# Reshaping a nanobody against CsbD

The nanobody covered a mostly helical surface of general stress protein CsbD from Bdellovibrionota, where small alanines lay among charged glutamates and lysines. The structures and binding effects described here may be plausible, but all were computed rather than measured.

Target sequence, possibly one domain of the protein: MTKKFENLTAWKPKKLRILRNNLNNRMSSFASKGSDAKDLQKSNMLFGLSEEQCAELLAEVKAILKSQVVRSVSE

Starting nanobody: QLQLVESGGGLVQAGGSLRLSCTASGSTYISGWFRQGPGKEREFVAYINRDGSRTYYADSVKGRFTISRDNAKNTLYLQMNSLKSEDTAVYYCAAYRVTRGYVQDVWGKGTRVTVSS

Backbone model:
């Protein structure tokens, strides 16, 4: 299970952002339904992940995306 | 109330080293370091996953800073070598907590690092 997310640094930024968005949506399902959150289909990239695993993966994806940002100058 | 306690900051000359520590109470998962320099927004420094097998760094610190963890002590470390004046900032450790689908970012009080030239 966790092996499909073992090499996230090889993922293109767009794919990482899609994963982040899917994880955010999944976390929202947990928030509204708790343990009753809808079971995912096997084709879903998050199939088989627990709430804790989704939260951990989300934190890691965010860190990778932040590690890829060249210093921004914004105000 | 949950507490994250950073330590190890101080005044150091450019080229020097410091080691920061962060200890959490409770069931908090600490995973990263951020910093805020004068007049700047808080920026990402480093991340380490739960078992320590994966680490990620901001480009500005790669090769100079090393993140590590001791899960038995619920403690996160940041070894900072070859310090530069640009590294001057308040350093924060970061944690997340999951409460029924909510991921809450939790920050420590910060520890000040000043790098003099």
């Amino acid at each position: 299970m966790t092996k499909k997310f073992e090499n996230l640094t090889a993922w293109k930024p767009k794919k990482l952002r899609i994963l982040r968005n899917n994880l955010n949506n999944r976390m929202s399902s947990f928030a509204s339904k708790g343990s009753d959150a809808k079971d995912l289909q096997k084709s879903n990239m998050l199939f088989g992940l627990s709430e804790e695993q989704c939260a951990e993966l989300l934190a890691e994806v965010k860190a990778i995306l932040k590690s890829q940002v060249v210093r921004s100058v914004s105000e | 109330q949950l507490q994250l306690v950073e330590s190890g900051g101080g005044l150091v000359q450019a080229g020097g080293s410091l080691r920061l520590s962060c200890t959490a109470s409770g069931s908090t998962y600490i995973s990263g370091w951020f910093r805020q320099g004068p007049g700047k927004e808080r920026e990402f420094v480093a991340y380490i996953n739960r078992d320590g097998s994966r680490t990620y760094y901001a480009d500005s610190v790669k090769g100079r800073f090393t993140i590590s963890r001791d899960n038995a002590k619920n403690t996160l470390y940041l070894q900072m070598n070859s310090l530069k004046s640009e590294d001057t900032a308040v350093y924060y450790c970061a944690a997340y907590r999951v409460t029924r689908g909510y991921v809450q970012d939790v920050w420590g009080k910060g520890t000040r690092v000043t790098v003099s030239s």

Residues are numbered sequentially along each chain, not by an antibody scheme. Every mutation was in the binder, and each step was made on and compared with the parent sequence, the best design up to that point.

## The framework and loops around target Glu60

Step 1 tried Y47W+Y56K. In the binder, framework residue Tyr47 had rested on target Ala59, Glu60 and Ala63, while Tyr56 touched target Thr9 and Ile64 and hydrogen-bonded to Glu60. Computed binding held about level, and the parent sequence stayed. Trp47 kept the same partners, and Lys56 formed a salt bridge with target Glu60. The pose shifted and binder Phe44 lost its packing, so gains may have offset losses.

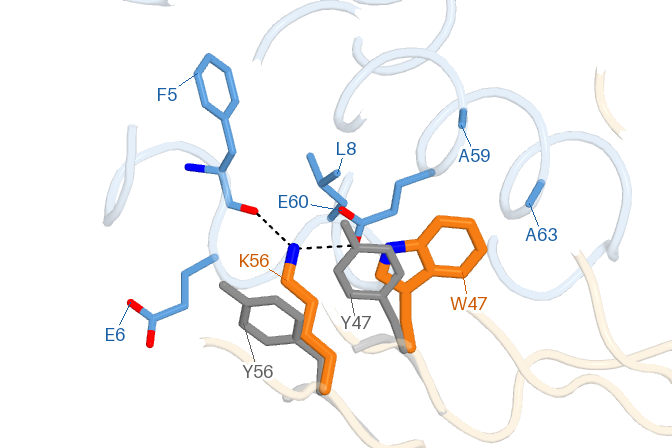
Y47W+Y56K near target Phe5, Glu6, Glu60 and Ala63, with the old binder laid onto the new pose, old side chains gray, new ones orange and target residues blue. Here and below, any dashes link polar atoms that lie close in one sampled model; the text goes by what most predictions agree on, which may be fewer bonds.

Step 2 combined Y47V+R54K+R100M. Besides Tyr47, this replaced binder Arg54, which paired with target Glu60, and Arg100, which grazed the target around Ala31. Computed binding went down. No reliable pose emerged, leaving no contacts to explain the loss.

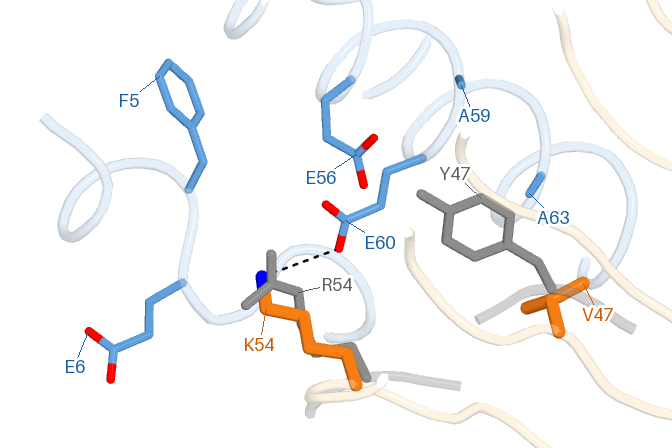
Y47V and R54K with target Phe5, Glu6, Glu60 and Ala63.

In step 3, Y47E+R50L+R100N changed Tyr47 and Arg100 again, along with binder Arg50, the salt-bridge partner of target Glu56. Computed binding fell sharply, and the nanobody could not be placed with confidence. Adding a negative charge and removing positive ones plausibly suited this glutamate-rich surface poorly.

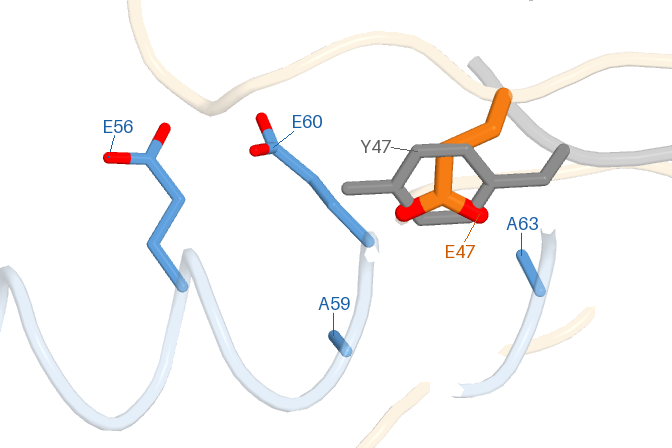
Y47E with target Glu56, Ala59, Glu60 and Ala63.

Step 4 introduced I30M+Y47L+R54K. Binder Ile30, in the first antigen-binding loop (CDR1), had no steady contact, while Tyr47 and Arg54 both leaned on target Glu60. Computed binding went up, and this became the parent sequence. In a shifted pose, Met30 covered target Ala59, Glu60 and Ala63, and Leu47 touched only Ala63. Lys54 kept the bridge to target Glu60 and reached Glu6 and the backbone of Phe5. Binder Tyr29 and Phe34 also gained packing, so the benefit may have come from the whole rearrangement.

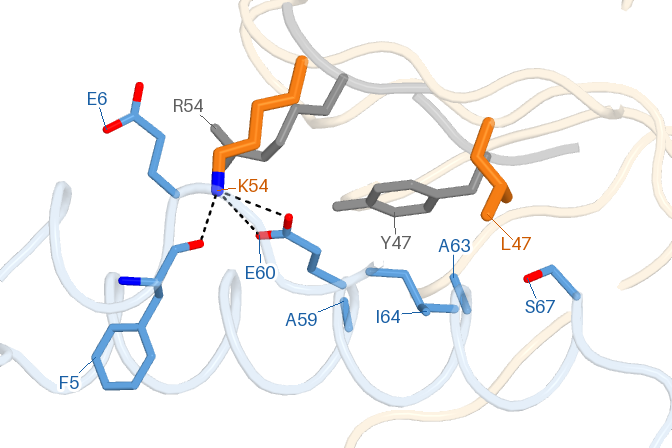
Y47L and R54K with target Phe5, Glu6, Glu60 and Ala63.

## The helix from target Glu52 to Lys66

Step 5 made Y29L alone. Binder Tyr29 had hydrogen-bonded to target Glu52 and lain against Ala55, Glu56 and Ala59. Computed binding rose, and the mutation was carried forward. Leu29 kept that packing without the hydrogen bond, suggesting that nonpolar fit over the alanines mattered more than the hydroxyl.

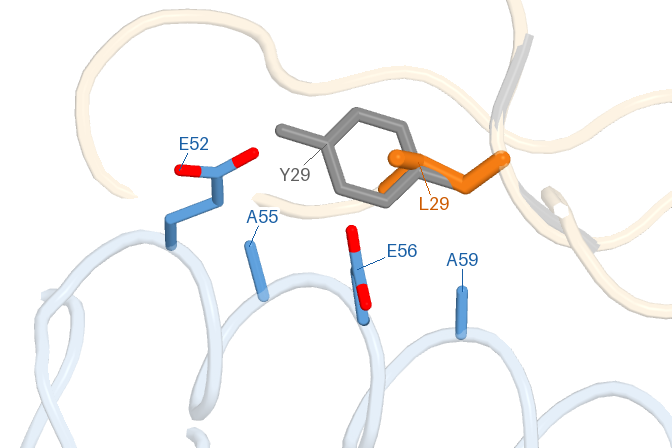
Y29L with target Glu52, Ala55, Glu56 and Ala59.

Step 6 tested L47Q+V103G. Binder Leu47 had touched target Ala63. Val103, in the third loop (CDR3), had covered target Ala55, Leu58 and Ala59, with its backbone hydrogen-bonded to Lys62. A large drop in computed binding followed, with no dependable pose. Glycine probably removed packing and loosened the loop, though the polar glutamine may have contributed.

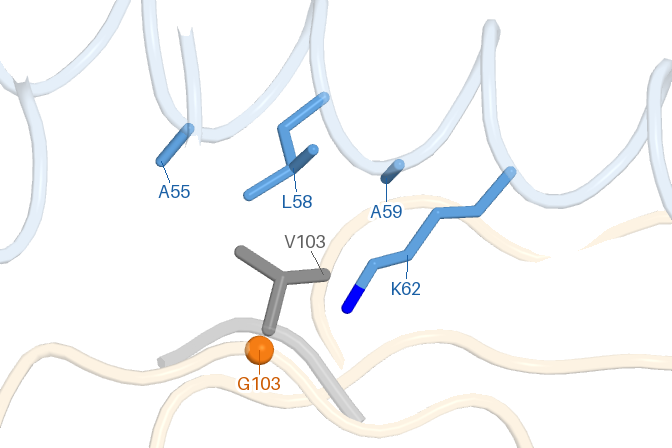
V103G with target Ala55, Leu58, Ala59 and Lys62.

In step 7, D105E lengthened the binder aspartate that paired with target Lys66. Computed binding barely moved, so Asp105 stayed. Glutamate made the same salt bridge, and its extra reach apparently added nothing.

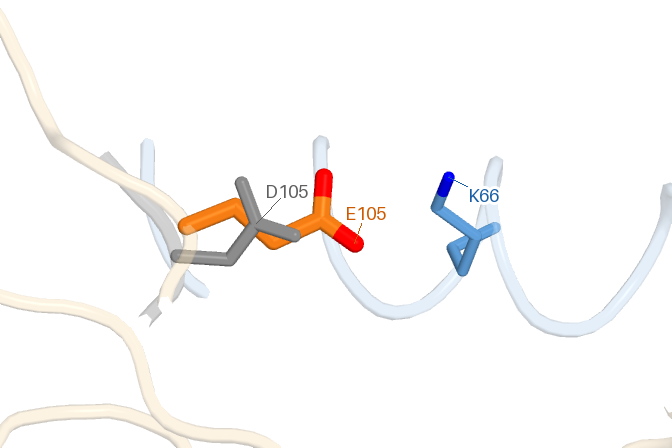
D105E with target Lys66.

Step 8, R100V+D105Y, replaced that same aspartate and binder Arg100, which only brushed target Ala31. Computed binding declined. Val100 remained marginal, and Tyr105 lay against target Lys66 without a charge to pair with it. Losing the salt bridge may have outweighed contacts gained elsewhere, although neither mutation was tested alone.

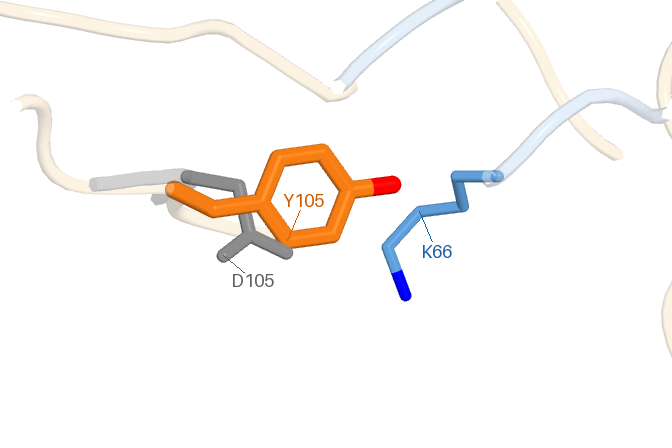
D105Y with target Lys66.

## The second loop and neighboring framework

Step 9 applied D51S to a binder aspartate with no lasting target contact. Computed binding was essentially unchanged, and the mutation was not kept. Serine found no partner either, as expected away from the interface.

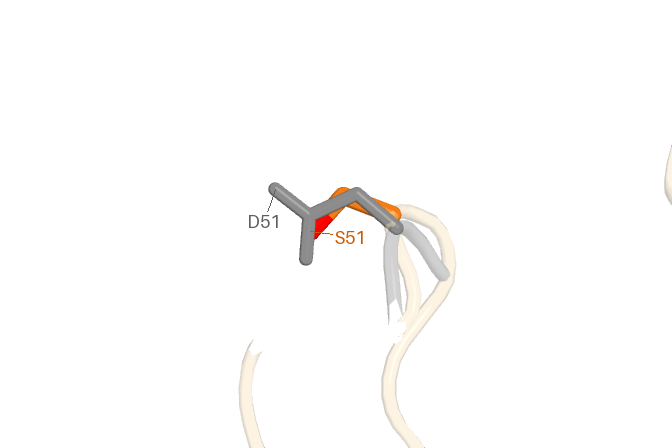
D51S, with no target residue near enough to draw.

Step 10 paired L47F+R50Y. Binder Leu47 had sat on target Ala63, and Arg50 had bridged to target Glu52 and Glu56. Computed binding went down steeply. Phe47 spread onto target Ala59 and Glu60, while Tyr50 offered only a hydrogen bond from its backbone to Glu56. The pose moved, and binder Leu29 and Met30 lost alanine contacts. Both the missing salt bridges and the displaced loop were likely costs.

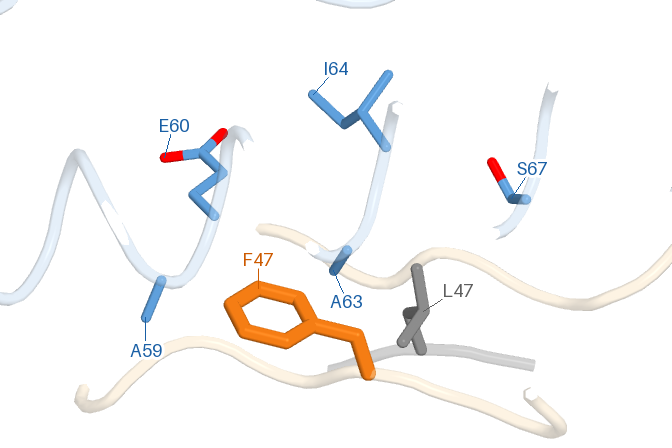
L47F with target Ala59, Glu60, Ala63, Ile64 and Ser67.

## The third loop along the target helix

Step 11 brought in Y96W+V98W. Binder Tyr96 had contacted target Ala59, Lys62 and Ala63, whereas Val98 scarcely reached Ala55. Computed binding went up, and both tryptophans entered the parent sequence. Trp96 added target Lys66 to the earlier contacts, and Trp98 spanned target Met27, Glu51, Glu52 and Ala55. Broad rings can cover alanines and the carbon stems of charged side chains, which probably helped, though each ring's share was unclear.

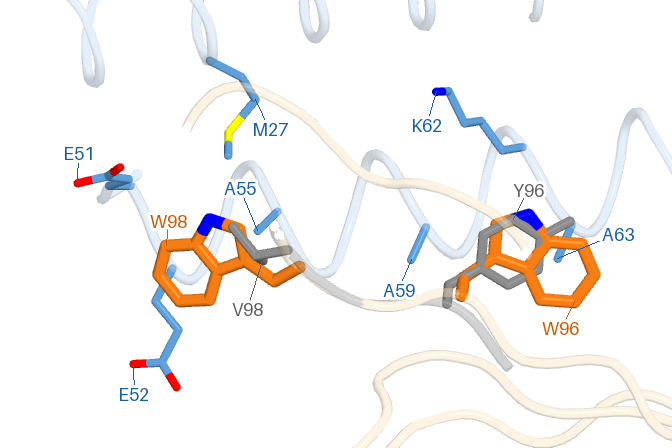
Y96W+V98W with target Met27, Glu51, Ala55, Ala59 and Lys62.

Step 12 made L47V+W96Y+D105G. Binder Leu47 had met target Ala63, Trp96 had extended to target Lys66, and Asp105 by now only skimmed that lysine. The result was lower computed binding. Val47 hardly reached target Ala63, Tyr96 fell short of Lys66, and Gly105 had no steady partner. Thinner packing was a likely cause.

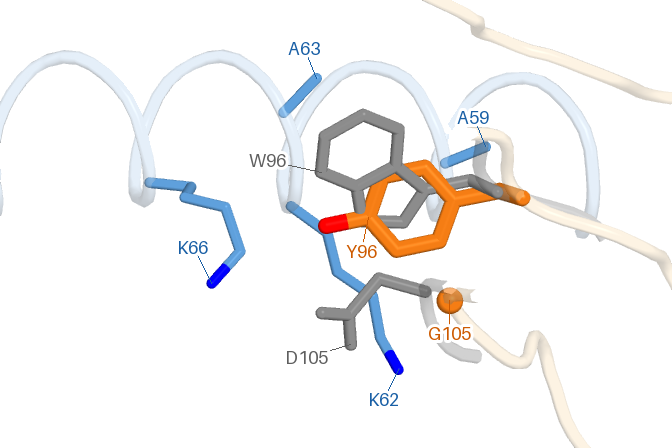
W96Y and D105G with target Ala59, Lys62, Ala63 and Lys66.

In step 13, W96F+W98M replaced the tryptophans lying along the target helix between Glu51 and Lys66. Computed binding went down. Phe96 retained the same partners, and Met98 lost only target Glu52, so the smaller side chains may have covered much the same patch less fully.

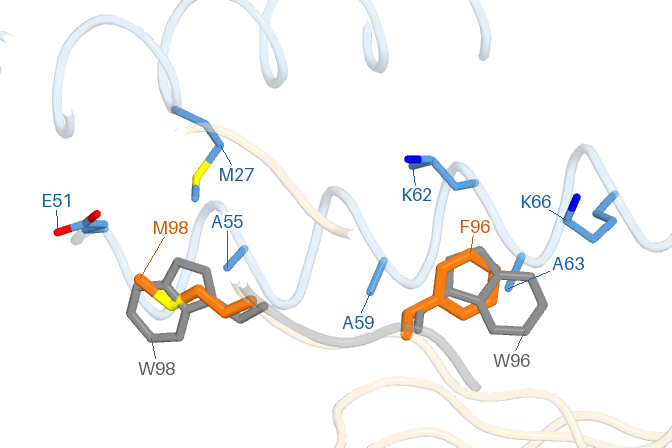
W96F+W98M with target Met27, Glu51, Ala55, Lys62 and Lys66.

Step 14 tried W98Y+V103Y at binder positions that both touched target Ala55. Computed binding dropped heavily. Tyr98 lost target Glu51 and Glu52. Tyr103 hydrogen-bonded to the backbone of target Ala59, but gave up Ala55 and its own backbone bond to Lys62. A ring may have been too bulky for the valine's site.

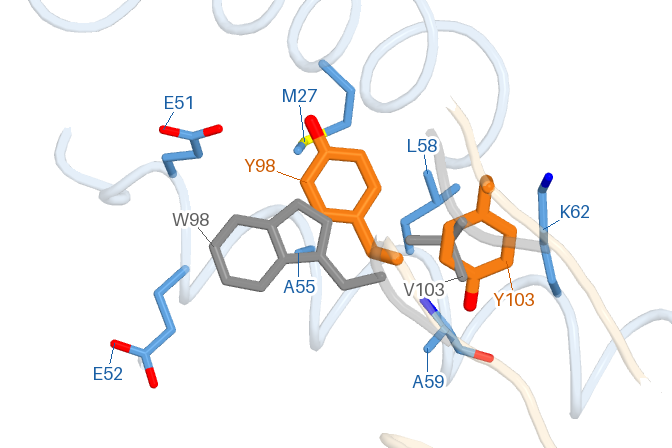
W98Y+V103Y with target Met27, Ala55, Leu58, Ala59 and Lys62.

Step 15, L29I+V103L, exchanged aliphatic binder residues that both rested on target Ala55 and Ala59. Computed binding ended far below that of the parent sequence. Both new side chains lost target Ala55, and the backbone bond to Lys62 disappeared. Shape, beyond hydrophobicity alone, appeared to matter at one or both positions.

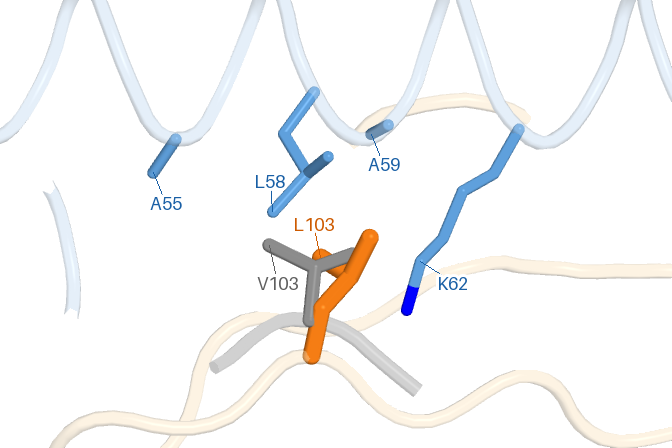
V103L with target Ala55, Leu58, Ala59 and Lys62.

Step 16 isolated W98L, removing the binder ring that covered target Met27, Glu51, Glu52 and Ala55. Computed binding stayed about the same, and Trp98 was retained. Leu98 touched only target Ala55. The wider contacts therefore seemed dispensable, hinting that the losses in steps 13 and 14 owed more to binder positions 96 and 103.

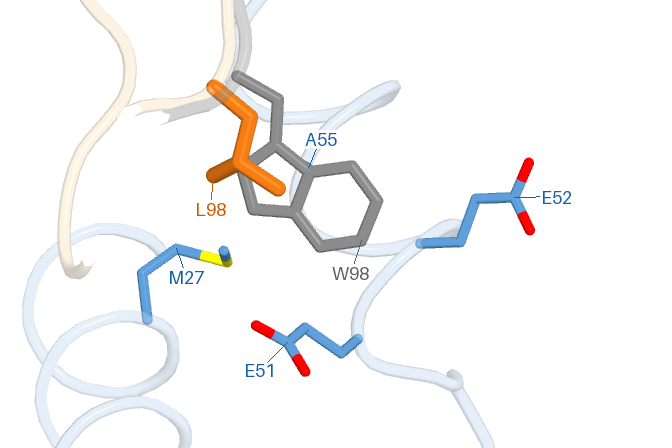
W98L with target Met27, Glu51, Glu52 and Ala55.

## The first loop and the edge near target Thr9

Step 17 combined L29Y+Y56R. Binder Leu29 had lain on target Ala55, Glu56 and Ala59, while Tyr56 touched target Thr9 and Ile64 and hydrogen-bonded to Glu60. Computed binding fell a long way. Arg56 bridged to target Glu60 and bonded to the backbone of Phe5 and Glu6, but the pose shifted and Tyr29 had no stable contact. The new polar links apparently could not repay the lost packing.

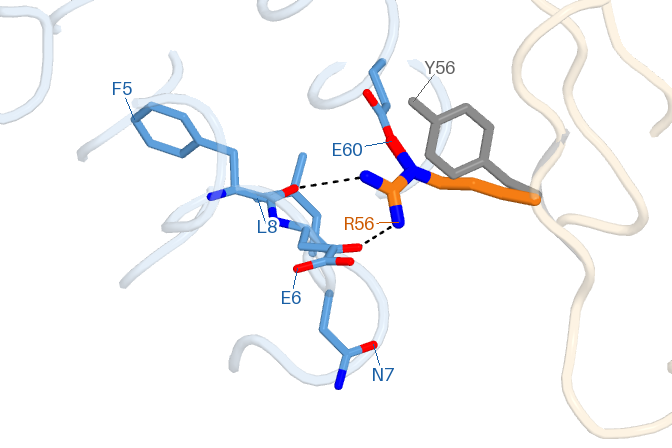
Y56R with target Phe5, Glu6 and Glu60, the old binder laid onto the new pose.

In step 18, M30S shortened the binder methionine lying across target Ala59, Glu60 and Ala63. Computed binding showed little change, and Met30 remained. Ser30 touched only target Ala59, while binder Lys54 and Asp105 gained contacts. Either these compensated, or methionine's packing had contributed little.

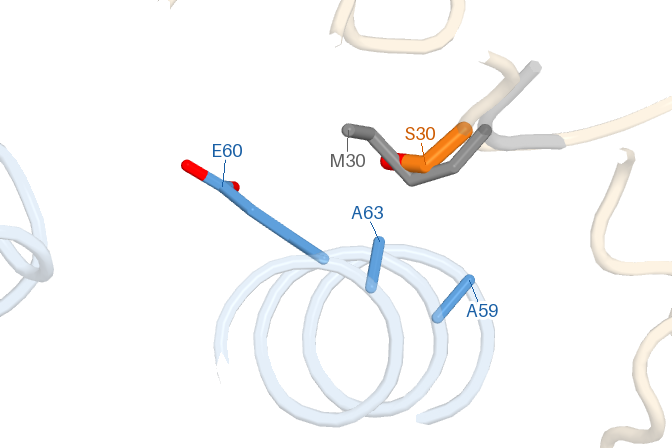
M30S with target Ala59, Glu60 and Ala63.

## The whole interface

The best design came from step 11 and carried Y29L+I30M+Y47L+R54K+Y96W+V98W. Its computed binding was far above that of the start, and its interface was predicted with confidence.

Final nanobody: QLQLVESGGGLVQAGGSLRLSCTASGSTLMSGWFRQGPGKEREFVALINRDGSKTYYADSVKGRFTISRDNAKNTLYLQMNSLKSEDTAVYYCAAWRWTRGYVQDVWGKGTRVTVSS

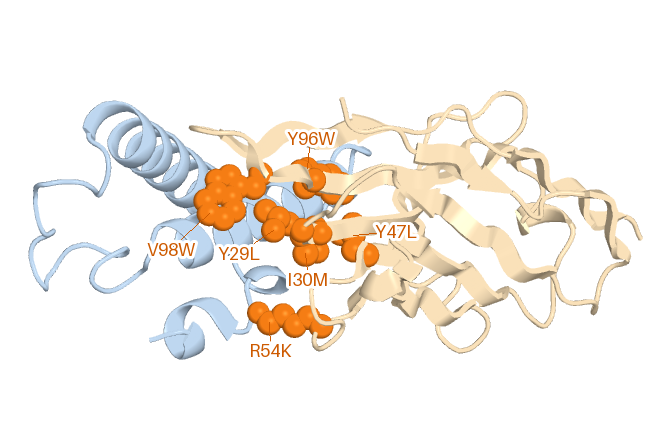
The final complex, with the target pale blue, the binder pale orange and side chains that differ from the start as orange spheres.

The predictions favored nonpolar cover over target Ala55, Ala59 and Ala63, supplied by binder Leu29, Leu47, Trp96 and Val103, although only Leu29's benefit was isolated. Around this core they favored binder Arg50 against target Glu52 and Glu56, and binder Lys54 and Tyr56 beside target Glu60. There was latitude elsewhere in the binder: leucine served at position 98, serine at 30 and 51, and glutamate at 105.

The changes to avoid were all inferred from combined mutations. Computed binding was lower in designs that lost binder Arg50, put a polar residue or a short valine at 47, shrank Trp96, removed the acid at 105, or exchanged Val103 for glycine or something bulkier.